Mutating a minibinder against a Mycolicibacter beta-sandwich protein

The target is an LtfC/p132/Gp6 beta-sandwich domain-containing protein from Mycolicibacter.

Target sequence: MAIIYIVPRPAGARDDEDDKTRYVVSLTRNADCMFTIRAIDPDTSQPADWNCDVWVYVGLPGGKEQKVVATVTGSDAVVRIESEVGNQVKEGAAWQAVRSLPGSPLSLETPLMVGSFERADGGVPRV

Starting binder: EYVLPQRDDNTYVLREGNILVIADKEAQTIFVADKKTGRQDTVHIKDLDGNTVEYKGKLFRLNN

This is the structural model for those sequences.
Amino acid sequence: MAIIYIVPRPAGARDDEDDKTRYVVSLTRNADCMFTIRAIDPDTSQPADWNCDVWVYVGLPGGKEQKVVATVTGSDAVVRIESEVGNQVKEGAAWQAVRSLPGSPLSLETPLMVGSFERADGGVPRV
Amino acid sequence: EYVLPQRDDNTYVLREGNILVIADKEAQTIFVADKKTGRQDTVHIKDLDGNTVEYKGKLFRLNN
Repeated sequence: MAIIYIVPRPAGARDDEDDKTRYVVSLTRNADCMFTIRAIDPDTSQPADWNCDVWVYVGLPGGKEQKVVATVTGSDAVVRIESEVGNQVKEGAAWQAVRSLPGSPLSLETPLMVGSFERADGGVPRV
Repeated sequence: EYVLPQRDDNTYVLREGNILVIADKEAQTIFVADKKTGRQDTVHIKDLDGNTVEYKGKLFRLNN
């Protein structure tokens, strides 16, 4: 299973890397896709608890998107993209991970990372 | 060049100064974070010879 590591920034932090290599997730037709976003404490090099919600927006054709809420267990935010969603995703489509920091009166959604998808359908794709 | 000691069966971790590197053979990724600048990156490990990974012109050796 793919594990994508991240040092989550403090709330309100910027992403000063504008050329960031987009992490590529492989999709196979009629298969579910799972990957984990693992938080790391940069001072200890150990996994660090999320303590917040994490989700991914999956880019779909026609400018649409699908929100996929990760299952958060300690340091691991497990993203499961059901095959019904994954089958709709085009080669090179974007995904974006976000965390929702609890707050009052409103939570704060902050970006974690961006990535893309590739089709690994095992042959000649129709399109 | 950097040598990454093994942390467990599939992961290799080096912390040197402000640089953190995690290589994961099962996930086929290398993670690099610079604490001083705040920059970080995850890269697929692609068809490198044996236990060697290249990232931005630097060579990382996975030391079992």

All structures and binding outcomes here are predicted by computer, and none is measured in a laboratory.

The first trial puts arginine in place of the binder's Gln40, and the result is far inferior to the starting design by the score. Gln40, on strand 5, lies against the target's Val7 and hydrogen-bonds to its backbone. The arginine variant cannot be placed reliably on the target, so its contacts are unknown. The mutation is dropped.

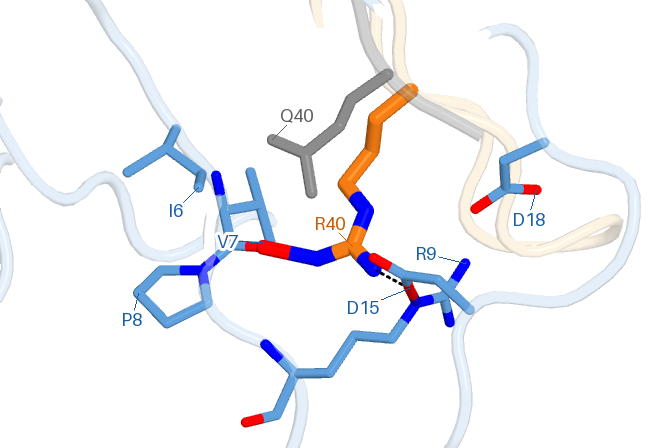
Arginine in place of Gln40, with the old side chain gray, the new one orange, and target residues including Val7 and Arg9 blue. The close-ups each come from a single predicted structure, whose polar contacts are dashed; the text follows the consensus of the predictions, so the two can differ.

Valine in place of the same Gln40 is also far inferior, and again the complex is too uncertain to interpret. With both a long, charged side chain and a short, nonpolar one faring badly, glutamine's particular shape and polarity may matter. The starting design stays.

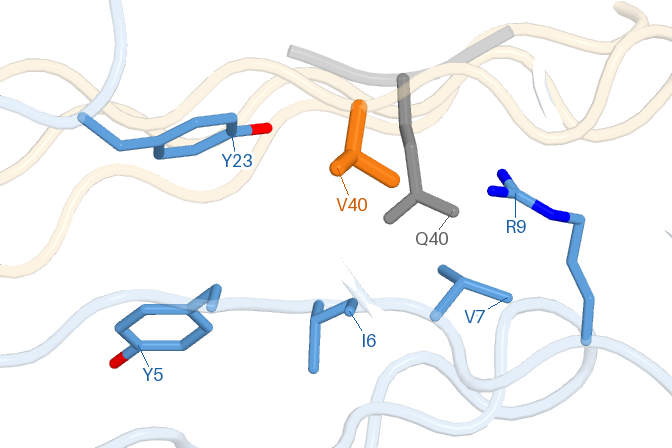
Valine in place of Gln40, near the target's Tyr5, Ile6 and Val7.

Next comes phenylalanine in place of the binder's Ala33, which is superior by the score. The alanine, on strand 4, only grazes the target's Val7, whereas the ring rests on both Val7 and Pro42. Covering these nonpolar side chains probably outweighs losses elsewhere, including packing on the target's Tyr23 and a salt bridge to its Asp19. This becomes the best design so far.

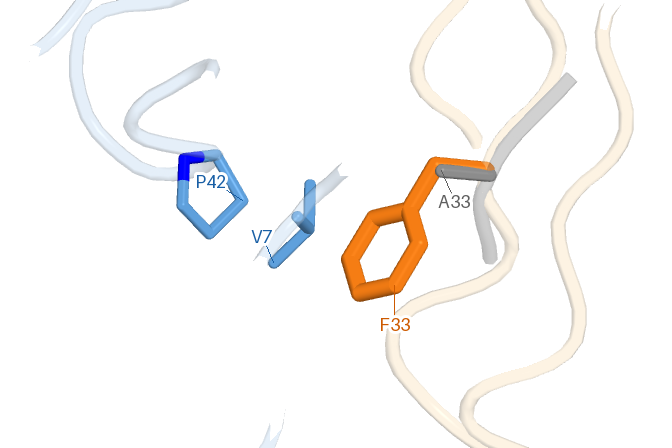
Phenylalanine in place of Ala33, with the target's Val7 and Pro42.

Glutamate in place of the binder's Pro5, together with asparagine in place of its Arg15, gives a design superior to the best so far. Position 5 has no lasting contact with the target either way. On strand 2, Arg15 leans on the target's Asp43 and hydrogen-bonds to its backbone, while Asn15 bonds to the backbones of both Pro42 and Asp43 and touches Ser45. A compact amide may suit this loop, though the two effects cannot be separated. Both mutations are kept.

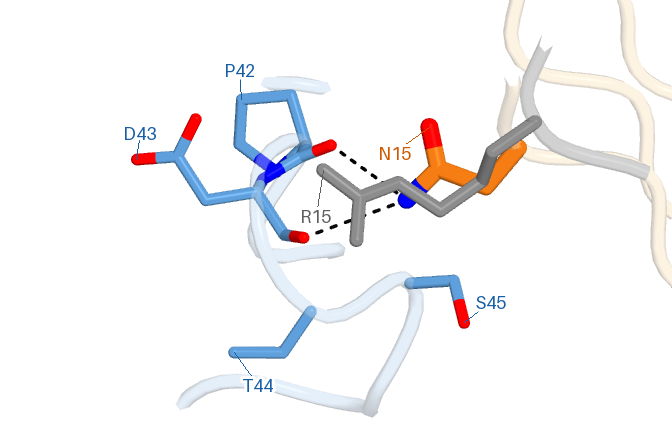
Asparagine in place of Arg15, beside the target's loop from Pro42 to Ser45.

With valine in place of the binder's Thr29, the design is superior by the score. The threonine, on strand 4, merely brushes the target's Ile3, Tyr5 and Tyr23, but valine settles against Tyr5. Exchanging a hydroxyl for a methyl preserves the branched shape and likely gives the aromatic ring a better nonpolar partner. Val29 is carried forward.

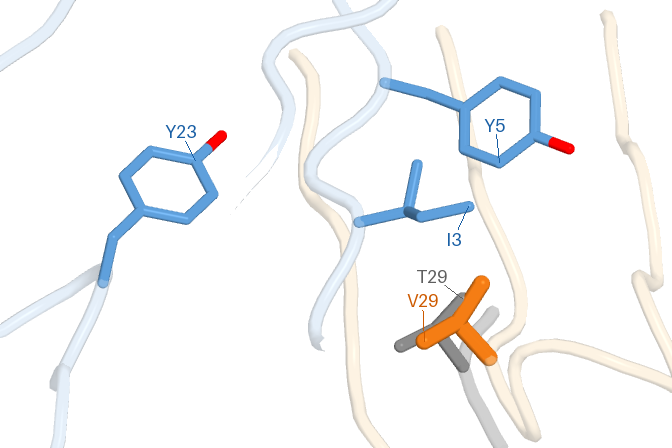
Valine in place of Thr29, with the target's Ile3, Tyr5 and Tyr23.

A trial with methionine in place of the binder's Ile22 and valine in place of its Phe31 proves far inferior. On strand 3, methionine retains isoleucine's contacts with the target's Tyr5 and Ile40. On strand 4, Phe31 spans the target's Tyr5, Ile6 and Val7, but valine reaches only Tyr5. The salt bridge from the binder's Asp24 to the target's Arg38 also disappears. Lost coverage is a plausible cause, although methionine may contribute. Neither mutation is kept.

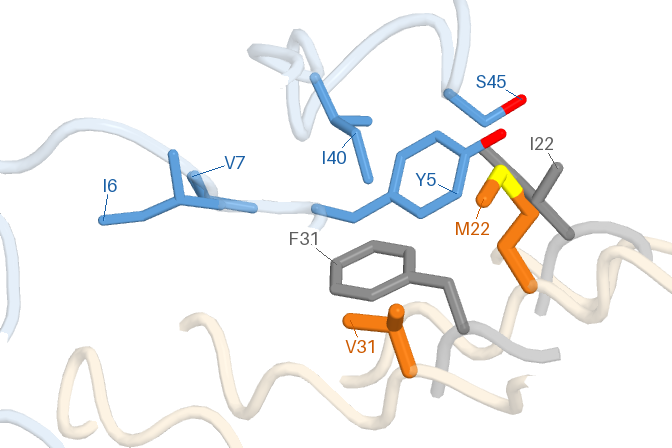
Methionine in place of Ile22 and valine in place of Phe31, near the target's Tyr5, Ile6, Val7 and Ile40.

Serine in place of the binder's Val13, combined with tryptophan in place of its Gln40, is far inferior by the score. Serine gives up a faint contact with the target's Ser45. Tryptophan preserves glutamine's contacts with the target's Ile6 and Val7, backbone hydrogen bond included, and adds Tyr23 and Met113. Meanwhile the binder's Arg7 loses a hydrogen bond to the target's Ser45 and its packing on Gln46. The bulky ring may shift the fit, but serine could share the blame. Both are discarded.

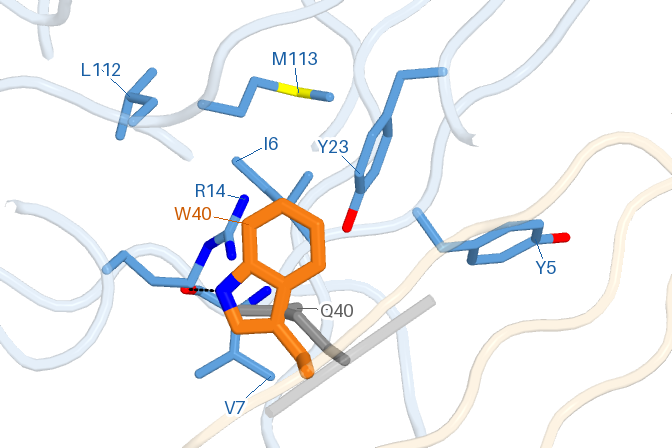
Tryptophan in place of Gln40, among the target's Ile6, Val7, Tyr23 and Met113.

Glycine in place of the binder's Asn51 and isoleucine in place of its Thr52 together yield a superior design. Neither position engages the target before or after, so contacts do not explain the gain. Glycine can ease a tight loop and isoleucine is at home in strands, so the binder's own fold may benefit. The pair joins the best design so far.

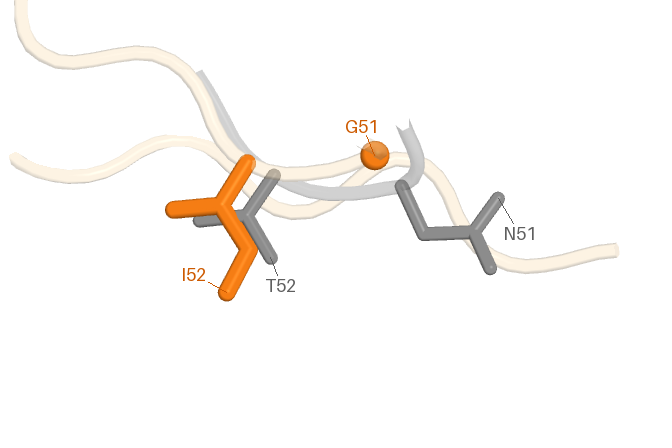
Glycine in place of Asn51 and isoleucine in place of Thr52, with no target residue close enough to draw.

When valine goes in place of the binder's Ala27 and leucine in place of its Phe31, the result is far inferior by the score. Loop position 27 touches the target's Ile3 with either side chain. Leucine, like the earlier valine at 31, holds the target's Tyr5 but loses Ile6 and Val7, and the salt bridge to its Arg38 vanishes again. The repeated pattern suggests that the broad ring matters, though neither trial changes it alone. The pair is dropped.

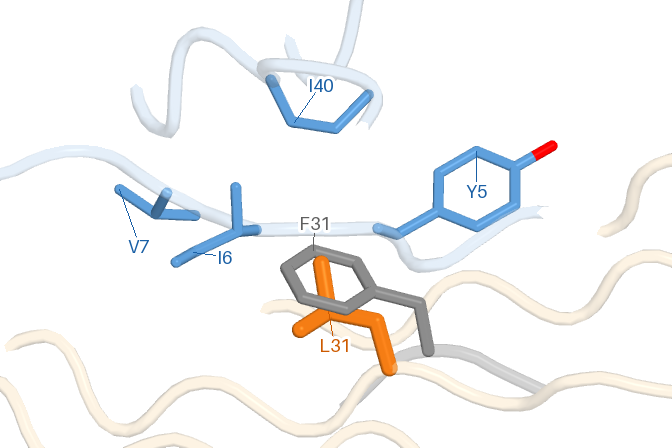
Leucine in place of Phe31, with the target's Tyr5, Ile6, Val7 and Ile40.

Serine in place of the binder's Asp8, along with glutamate in place of its Arg39, comes out about level with the best design so far. Position 8 makes no stable contact in either form. Arg39, on strand 5, forms a salt bridge with the target's Asp16, while glutamate only skims the target's Arg9. That bridge seems dispensable, perhaps because water competes for the charges. Neither mutation is adopted.

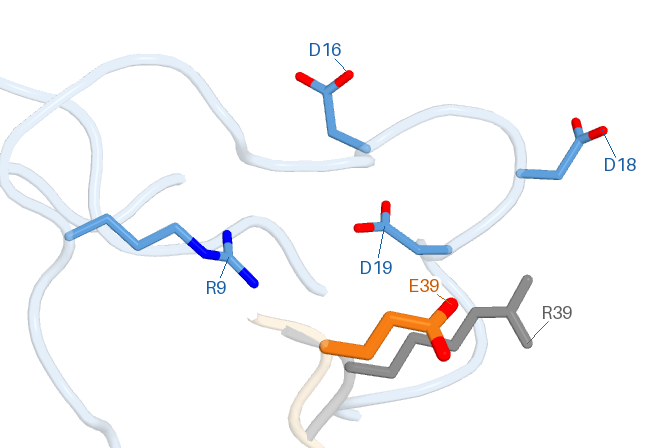
Glutamate in place of Arg39, near the target's Arg9, Asp16, Asp18 and Asp19.

Glutamate in place of the binder's Asp9 makes no appreciable difference to the score. This loop position keeps its negative charge and still has no regular partner on the target. Asp9 stays.

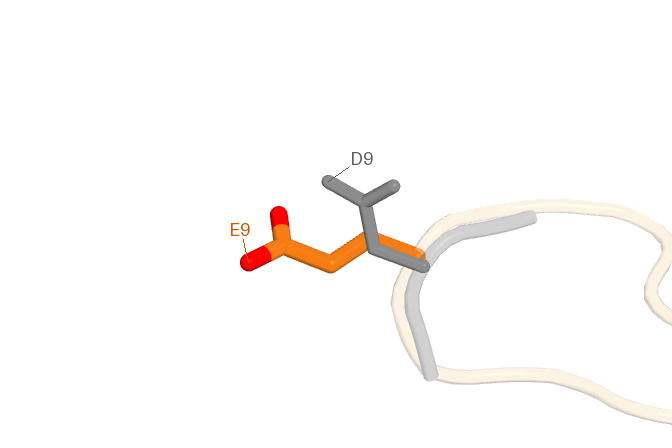
Glutamate in place of Asp9, with no target residue close enough to draw.

The design with serine in place of the binder's Gly50 and glutamate in place of its Lys58 roughly ties the best so far. These positions, in a loop and on strand 7, stay clear of the target, which may be why even a charge reversal is tolerated. The pair is not retained.

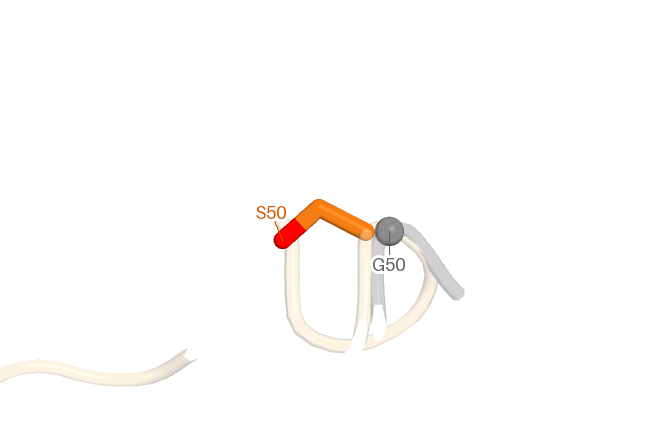
Serine in place of Gly50, with no target residue close enough to draw.

Phenylalanine in place of the binder's Ile30 is inferior by the score. Neither side chain has a persistent target contact to account for this. Since neighboring side chains on a strand point opposite ways, position 30 probably faces away from the interface, where a ring could disturb the binder's own packing. Ile30 remains.

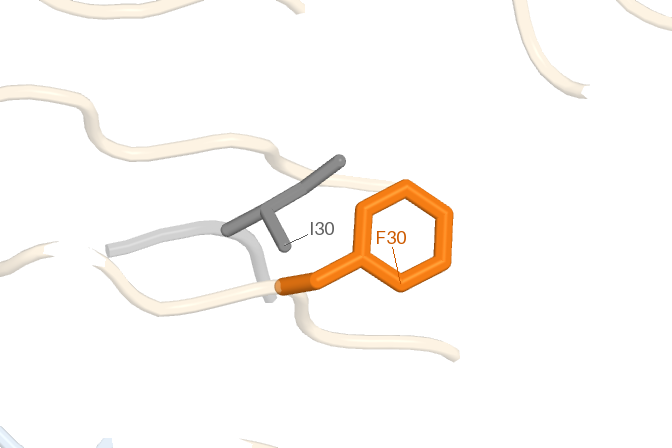
Phenylalanine in place of Ile30, with no target residue close enough to draw.

Far inferior, too, is the design with threonine in place of the binder's Ile22 and glutamine in place of its Ala27. Glutamine still touches the target's Ile3, but the smaller, more polar threonine loses Tyr5 and Ile40. The binder's Arg7 and Asn15 each give up a contact with the target's Ser45 as well. Uncovering the nonpolar patch is a likely cost, though the glutamine's part is unknown. Both mutations are dropped.

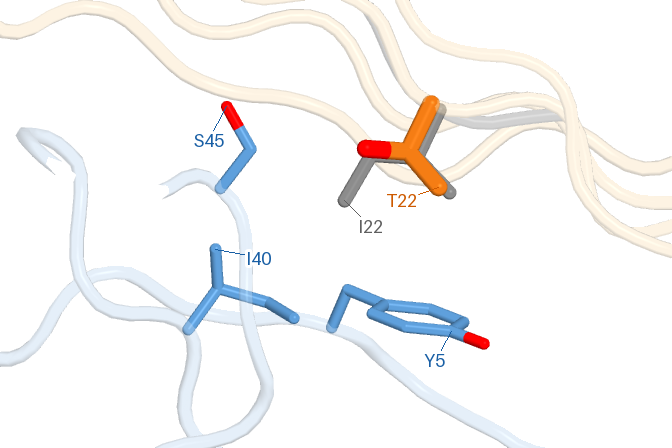
Threonine in place of Ile22, with the target's Tyr5, Ile40 and Ser45.

Glutamine in place of the binder's Thr42 gives an inferior design. Thr42, on strand 5, nestles against the target's Met1 and Ile4 and hydrogen-bonds to the backbone of Tyr5. Glutamine adds a bond to the backbone of the target's Ile3 but leaves Met1, and the binder's Gly38 loses its backbone hydrogen bond to the target's Arg9. The longer side chain may unsettle how this strand lies along the target. Thr42 stays.

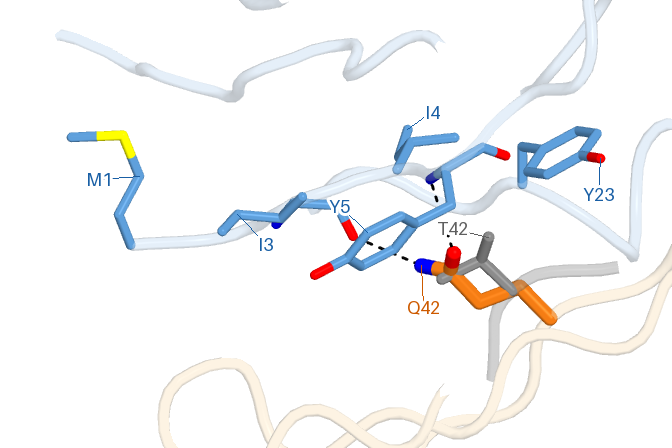
Glutamine in place of Thr42, with the target's Met1, Ile3, Ile4 and Tyr5.

Phenylalanine in place of the binder's Ile22, paired with leucine in place of its Lys35, is far inferior by the score. The ring still meets the target's Tyr5 and Ile40, and loop position 35 remains only just within reach of its Pro42. However, the binder's Arg7 loses a hydrogen bond to the target's Ser45, and its Asn15 trades a bond to the Asp43 backbone and packing on Ser45 for a hydrogen bond to Ser45. Position 22 may need isoleucine's specific shape, although every replacement there comes with a second mutation. Neither is kept.

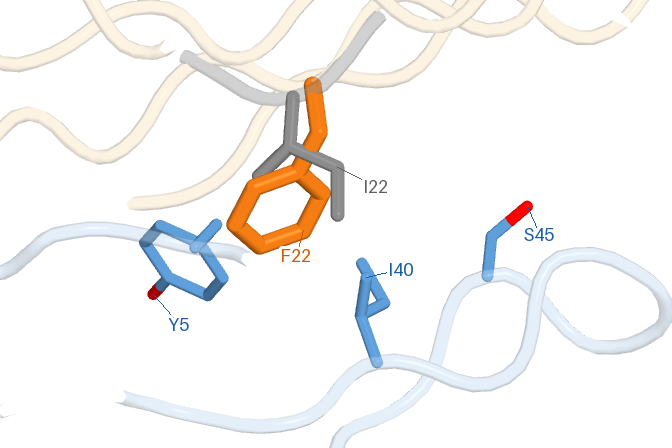
Phenylalanine in place of Ile22, with the target's Tyr5, Ile40 and Ser45.

The best design overall carries Glu5, Asn15, Val29, Phe33, Gly51 and Ile52. It is far superior to the starting binder by the score, and its interface is predicted with confidence.

Final binder: EYVLEQRDDNTYVLNEGNILVIADKEAQVIFVFDKKTGRQDTVHIKDLDGGIVEYKGKLFRLNN

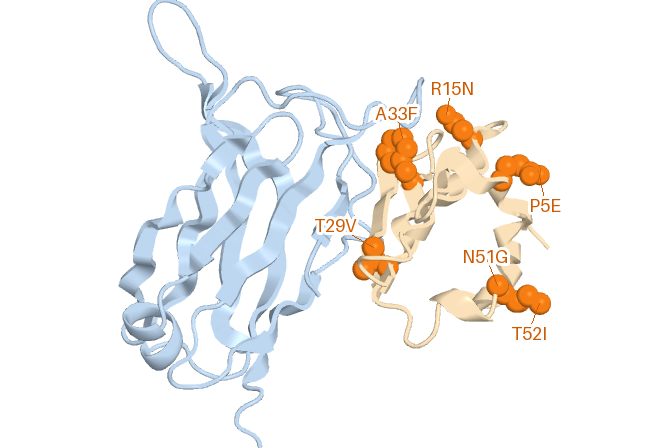
The final complex, with the target pale blue, the binder pale orange and the mutated side chains as orange spheres.

Against this target, the predictions favor nonpolar side chains that cover its Tyr5, Ile6, Val7, Ile40 and Pro42: isoleucine at binder position 22, valine at 29, and phenylalanine at 31 and 33. They also favor Gln40 and Thr42 on binder strand 5, which hydrogen-bond to the target's backbone at Val7 and Tyr5, alongside the bond from the binder's Gly38 to the target's Arg9. In the best model, the binder's Arg7, Asn15 and Leu20 hold the target's loop from Pro42 to Gln46, and its Asp24 engages the target's Tyr5 and Arg38.

The predictions argue against replacing the binder's Gln40, lengthening Thr42 or putting a ring at 30. With the caveat that the evidence comes from paired mutations, they also disfavor shrinking Phe31 or changing Ile22. The salt bridge from the binder's Arg39 appears optional, and extra contacts alone do not ensure stronger predicted binding.